# Reshaping a minibinder against a peptidase M15A domain

The target is a peptidase M15A C-terminal domain-containing protein: MNYTLMRFFEYLLYSNVHFSVTSARRTPEQNKAAGGVPNSQHLVGEAVDIKPYGSTSFSKLLEAIHFFSDNVSPFDQLIIYPTFIHVSFCSRNRRQVIDKRK

The starting binder is an 85-residue helical miniprotein: SLRRFLEELQRLMNEFASYGDITRAEALRILNQSLALADRNISYFSPEERAEVEAVRKAAETSDDLPELIIDVFILLLRAIINNQ

Structure prediction before any mutation:
């Protein structure tokens, strides 16, 4: 499991950003059931799916993700879905943003 | 309580971070303490998360990379706290 992902969760938790983790590391069977691609970063523990919870807005969660990426450790990929966010960390550090909200 | 769970986790994370070149004995102690913390707070874990904890426990028997397993348990502990706050 990814050290940067651990730091990311710690950052969000102590920043009073309320979110829930809906998916993290997947087995091959879990990945297929979720519709994941064969080379999904969830298979190697680099990715997490999260969504805002309680008083935290979707934009507040996104701002926190970008702040962490800009100031602590860059994300590799950020995919923004209508109801949740996929974010990954690995040495590629692409800072790739894919917005699928429409 | 969830507050006590987080306080205990933070102590373990701070201790792990304090090591430069962690020895296998030190890493095993932290790993075992982290797994024990999960056991004490098992009610916060989903069945899937409990299975992931057990997978780490099994992997520890043969792993050459205990620090990676410690990080895996820390992430599982954080997930349990996050999903129950």
């Amino acid at each position: 499991m990814n050290y940067t992902l651990m730091r990311f969760f710690e950052y969000l938790l102590y920043s009073n950003v309320h979110f829930s983790v809906t998916s993290a590391r997947r087995t091959p069977e879990q990945n297929k059931a979720a519709g994941g691609v064969p080379n999904s970063q969830h298979l190697v523990g680099e990715a997490v799916d999260i969504k805002p919870y309680g008083s935290t807005s979707f934009s507040k969660l996104l701002e926190a993700i970008h702040f962490f990426s800009d100031n602590v450790s860059p994300f590799d990929q950020l995919i923004i879905y209508p109801t949740f966010i996929h974010v990954s960390f690995c040495s590629r550090n692409r800072r790739q943003v894919i917005d699928k909200r429409k | 309580s969830l507050r006590r769970f987080l306080e205990e986790l933070q102590r373990l994370m701070n201790e792990f971070a304090s090591y430069g070149d962690i020895t296998r004995a030190e890493a095993l102690r932290i790993l075992n303490q982290s797994l024990a913390l999960a056991d004490r707070n098992i009610s916060y874990f989903s069945p899937e998360e409990r299975a992931e904890v057990e997978a780490v426990r099994k992997a520890a028997e043969t792993s050459d990379d205990l620090p990676e397993l410690i990080i895996d348990v820390f992430i599982l502990l954080l997930r349990a706290i996050i999903n129950n706050q």

The site centres on the target's first helix, where Met6, Phe9 and Leu13 form a hydrophobic face beside the acidic Glu10. A neighbouring strand offers Phe19 and the backbone of Val21, and the following loop carries Arg25. All structures and binding effects here are computed predictions, not measurements.

## Round 1: Ile71Tyr + Asp72Ile

Ile71Tyr + Asp72Ile ranks worse than the parent, the best design so far. In the binder's fourth helix, Ile71 rests on target Tyr3 and Met6, while Asp72 pairs with target Arg25. The variant has no reliable pose, so either extra bulk or lost charge could be responsible.

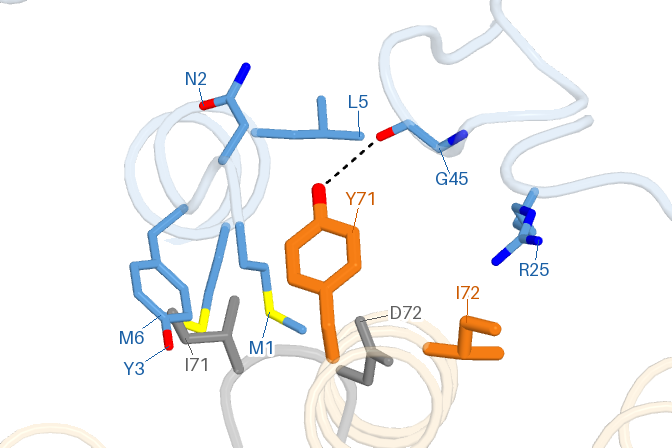
Ile71Tyr + Asp72Ile near target Met1, Tyr3, Met6 and Arg25, with old side chains gray, new ones orange and target residues blue. Here and below, any dashes link polar atoms that lie close in one sampled model; the text follows the consensus of the predictions, so the two can differ.

## Round 2: Met13His + Glu68Lys

Met13His + Glu68Lys is predicted to impair binding severely. Met13, in the binder's first helix, lies against target Glu10, and Glu68 only grazes target Met1. Histidine may fit less readily than flexible methionine, but the variant's placement is uncertain and neither swap is isolated.

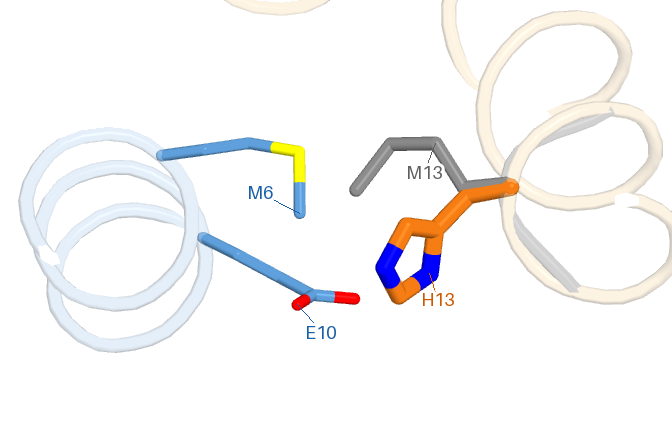
Met13His overlaid on the parent's pose, beside target Met6 and Glu10.

## Round 3: Leu12Ile

Leu12Ile ranks about level with the parent, which stays. Neither side chain makes a lasting contact with the target from this first-helix position, so a change in branching plausibly matters little.

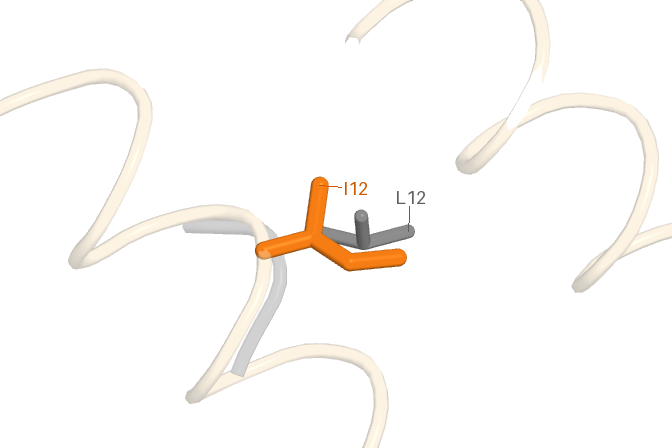
Leu12Ile, with no target residue near enough to draw.

## Round 4: Leu6Tyr + Ile75Leu

Leu6Tyr + Ile75Leu is expected to hurt. In the parent, Leu6 meets target Leu13, and Ile75 nestles among target Met1, Met6 and Phe9. Both replacements can still offer hydrophobic surface, which suggests a problem of shape, though there is no dependable pose to check.

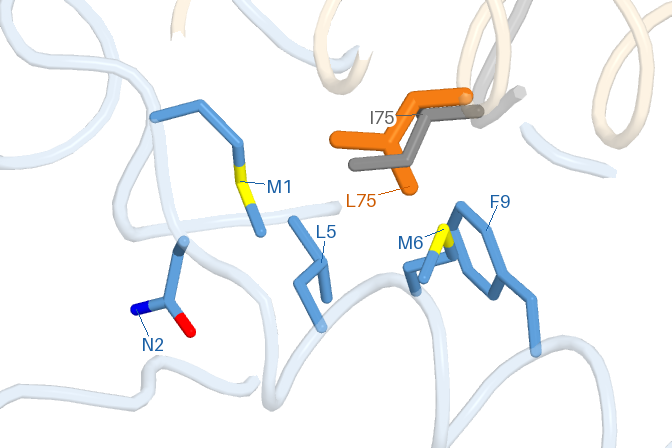
Ile75Leu among target Met1, Leu5, Met6 and Phe9.

## Round 5: Asp72Trp

Asp72Trp ranks far worse. Besides its salt bridge to target Arg25, the aspartate hydrogen-bonds to the backbone of target Met1. The new contacts are unresolved, but a bulky, neutral indole probably makes a poor substitute for that carboxylate.

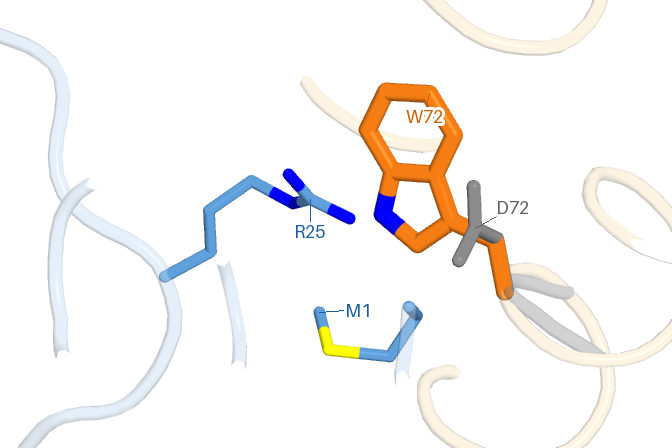
Asp72Trp superposed on the parent's pose, near target Met1 and Arg25.

## Round 6: Ile82Glu

Ile82Glu is predicted to diminish binding sharply. Late in the fourth helix, Ile82 sits against target Phe9 and Phe19. No convincing pose emerges for glutamate, whose charge would likely be costly to bury against those rings.

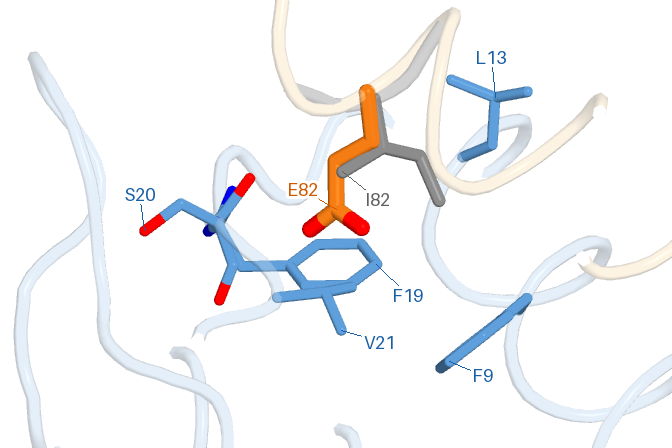
Ile82Glu laid onto the parent's pose, with target Phe9, Leu13 and Phe19.

## Round 7: Met13Arg

Met13Arg ranks far better and becomes the parent. Methionine merely leans on target Glu10, whereas arginine keeps that contact, adds a salt bridge to it and reaches target Met6. Binder Leu78 now touches the same glutamate. A long aliphatic stem with a positive tip seems well suited to the acidic edge of a hydrophobic patch.

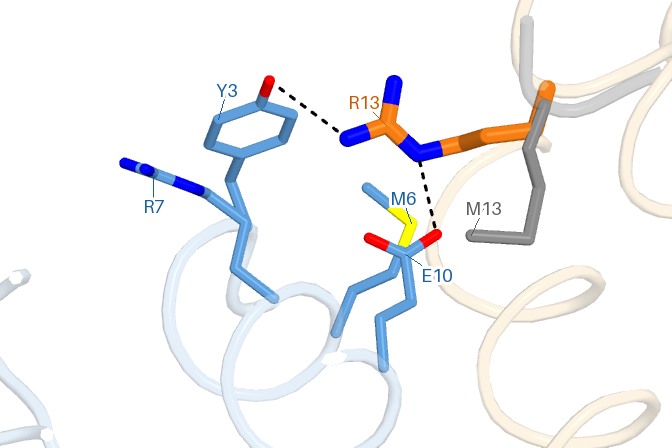
Met13Arg beside target Tyr3, Met6, Arg7 and Glu10.

## Round 8: Arg13Tyr + Asn83Leu

Arg13Tyr + Asn83Leu is expected to hurt badly. Tyrosine cannot form the salt bridge to target Glu10, and leucine's side chain cannot replace Asn83's hydrogen bond to the backbone of target Val21. Either loss could matter, and the variant cannot be placed reliably.

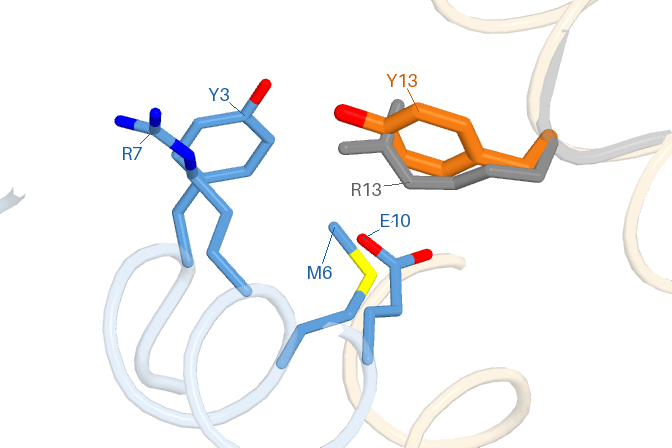
Arg13Tyr overlaid on the parent's pose, near target Met6, Arg7 and Glu10.

## Round 9: Ile75Met + Leu78Trp

Ile75Met + Leu78Trp ranks far worse. Both fourth-helix positions keep their partners, with Met75 adding target Leu5 and Trp78 adding target Met6 and Leu13. However, binder Arg79 leaves target Phe9 and Ala24, and binder Arg13 approaches the like-charged target Arg7. The larger residues may wedge the helix out of its preferred seat.

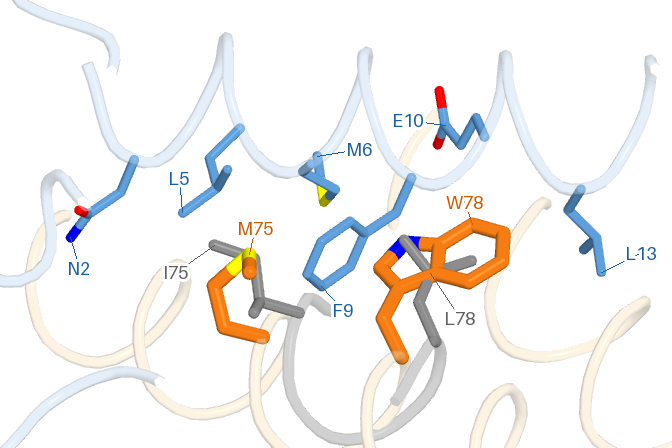
Ile75Met + Leu78Trp against target Leu5, Met6, Phe9, Glu10 and Leu13.

## Round 10: Arg79Met + Ile82Arg

Arg79Met + Ile82Arg is predicted to impair binding greatly. Met79 retains the contacts with target Phe9, Val21 and Ala24. Arg82 keeps target Phe19 but trades Phe9 for Leu13 and a hydrogen bond to His18. Charge in the aromatic patch is a plausible cause, echoing Ile82Glu, although these two swaps are not separated.

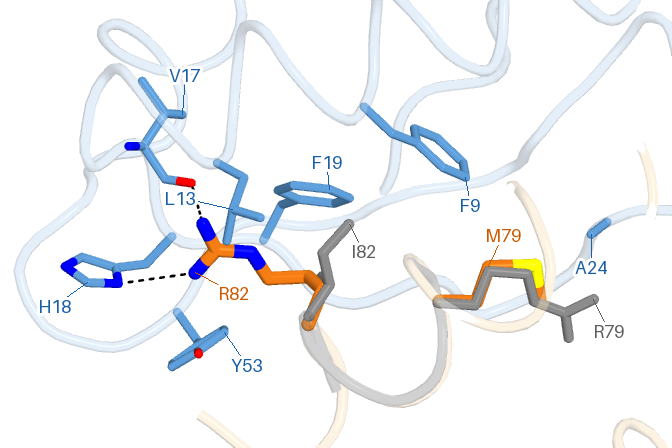
Arg79Met + Ile82Arg with target Phe9, Leu13, His18, Phe19 and Ala24.

## Round 11: Arg13Asp + Ile81Tyr

With Arg13Asp + Ile81Tyr, the design ranks far worse. Aspartate puts a negative charge where arginine pairs with target Glu10, presumably turning attraction into repulsion. Binder Ile81 only brushes target Leu13, and without a trustworthy pose the tyrosine's share is unknown.

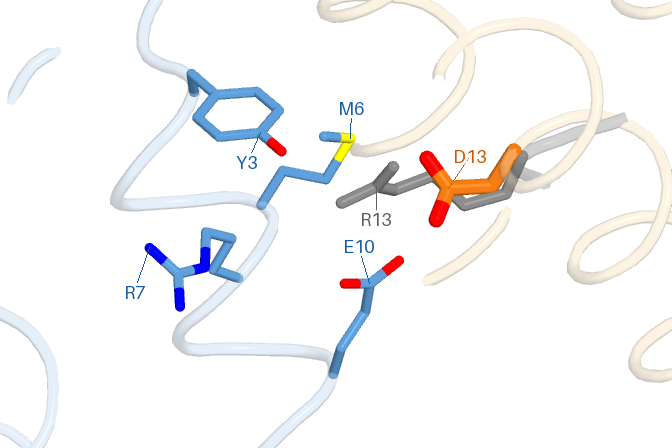
Arg13Asp superposed on the parent's pose, beside target Met6, Arg7 and Glu10.

## Round 12: Arg13Ile + Asn83Met

Arg13Ile + Asn83Met is predicted to diminish binding steeply. Nonpolar side chains replace the partners of target Glu10 and the Val21 backbone. The resulting geometry is uncertain, but hydrophobicity apparently cannot make up for losing both polar links.

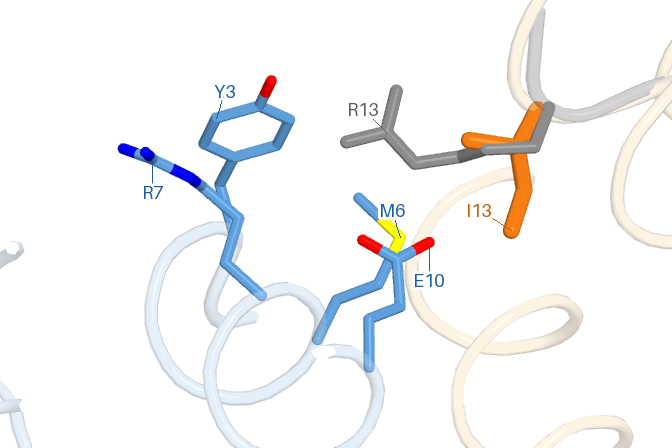
Arg13Ile laid onto the parent's pose, near target Met6 and Glu10.

## Round 13: Ile75Gly

Ile75Gly ranks worse. Isoleucine covers target Met6 and Phe9, while glycine scarcely reaches target Met1 and Met6. Binder Ile71 also loses target Tyr3, and binder Arg79 loses target Phe9 and Val21. New contacts with target Tyr14 and Leu13 evidently do not offset the likely cavity and a more flexible helix.

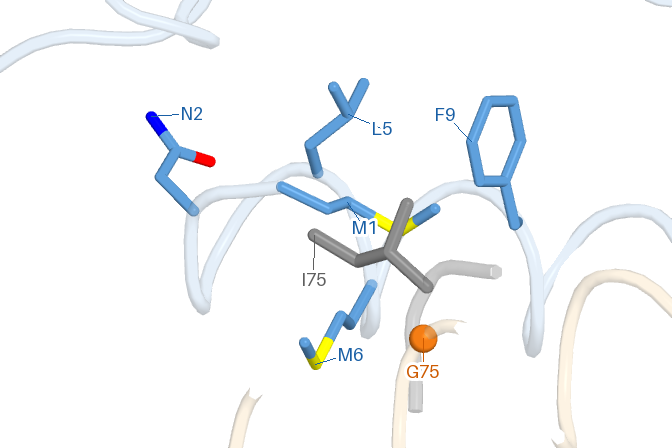
Ile75Gly among target Met1, Leu5, Met6 and Phe9.

## Round 14: Ser46Arg + Arg79Ile

Ser46Arg + Arg79Ile is predicted to boost binding strongly, and both swaps join Arg13 in the parent. Ser46, in a binder loop, has no steady partner, but arginine there hydrogen-bonds to the backbone of target Val21. Ile79 holds target Phe9 and Val21 while releasing Ala24, and binder Glu52 gains a salt bridge to target Arg25. A compact hydrophobe may suit the patch while the loop supplies polar contact, but neither swap can be credited alone.

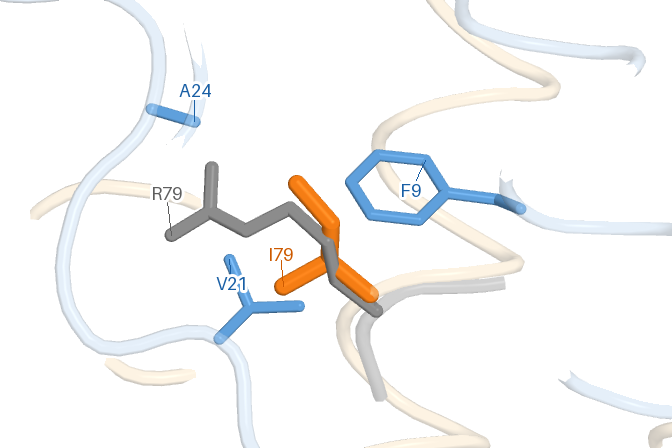
Arg79Ile beside target Phe9, Val21 and Ala24.

## Round 15: Phe74Leu + Ile81Ser

Phe74Leu + Ile81Ser is expected to make little difference and is not kept. Leucine takes over the ring's contact with target Met6, while Ser81 gives up the packing that Ile81 now makes with target Leu13. Binder Leu76 gains target Met1 as binder Ile71 loses target Met6. Both swapped positions appear tolerant, unless their effects cancel.

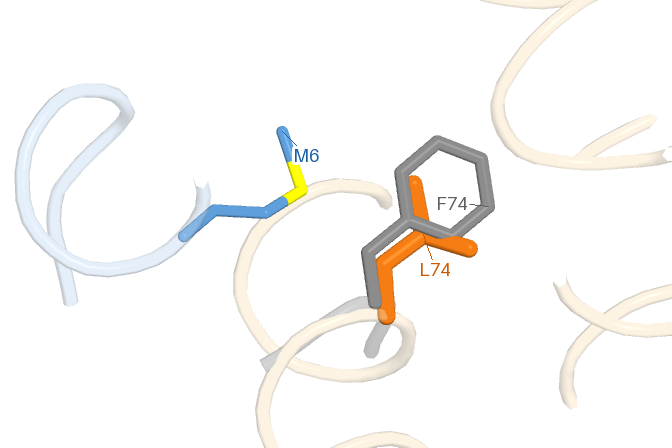
Phe74Leu next to target Met6.

## Round 16: Asn83Arg

Asn83Arg ranks far worse. At the end of the fourth helix, asparagine both touches target Val21 and hydrogen-bonds to its backbone, whereas arginine finds no stable partner. This single swap suggests that the strand calls for the reach and geometry of a short amide.

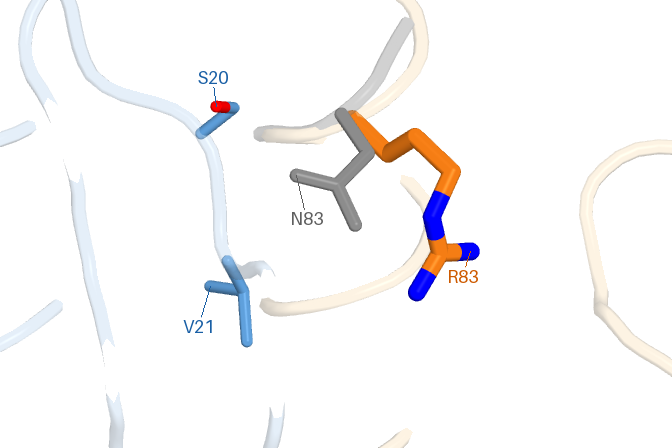
Asn83Arg near target Ser20 and Val21.

## Round 17: Ile82Ser

Ile82Ser is expected to hurt. Serine still meets target Phe19, and its backbone hydrogen-bonds to target Tyr53, but the Phe9 contact disappears. Binder Glu52 also parts from target Arg25, and binder Asn83 stops packing against target Val21. A small polar residue probably leaves the aromatic patch underfilled.

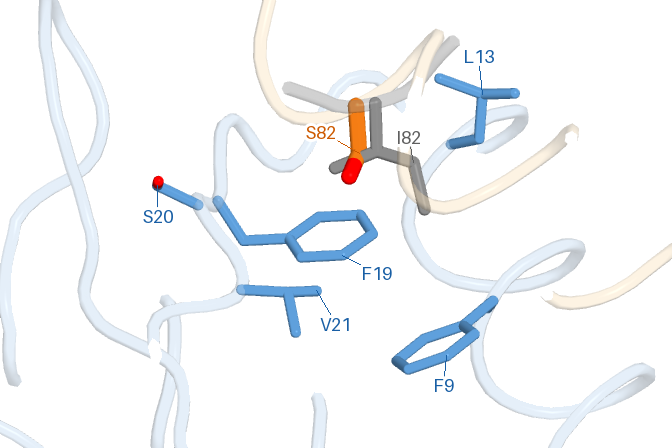
Ile82Ser with target Phe9, Leu13, Phe19 and Val21.

## The best design and what the target wants

The round 14 design, carrying Met13Arg + Ser46Arg + Arg79Ile, is best overall. It ranks far better than the start, with a confidently predicted interface.

Its sequence is: SLRRFLEELQRLRNEFASYGDITRAEALRILNQSLALADRNISYFRPEERAEVEAVRKAAETSDDLPELIIDVFILLLIAIINNQ

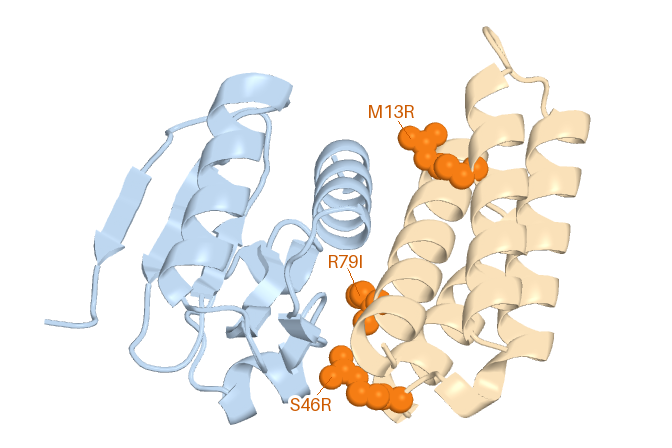
The final complex, with the target pale blue, the binder pale orange and side chains that differ from the start as orange spheres.

The predictions favor a hydrophobic helix face, built from binder positions 71, 74, 75, 78, 79 and 82, over target Met6, Phe9 and Phe19. Medium-sized aliphatic side chains suit it, with the clearest evidence for isoleucine at 75 and 82. Positions 12, 74 and 81 seem more forgiving.

Around that core, they favor matched polar partners: binder Arg13 for target Glu10, binder Asp72 for target Arg25, and binder Asn83 for the backbone of target Val21. Binder Arg46 and Glu52 extend this network, though their separate contributions are untested.

The changes to avoid are charged or small polar residues at binder position 82, glycine at 75, extra bulk across 75 and 78 together, and swaps that remove the polar links at 13, 72 or 83. Touching more of the target is not expected to help if it unsettles the contacts already in place.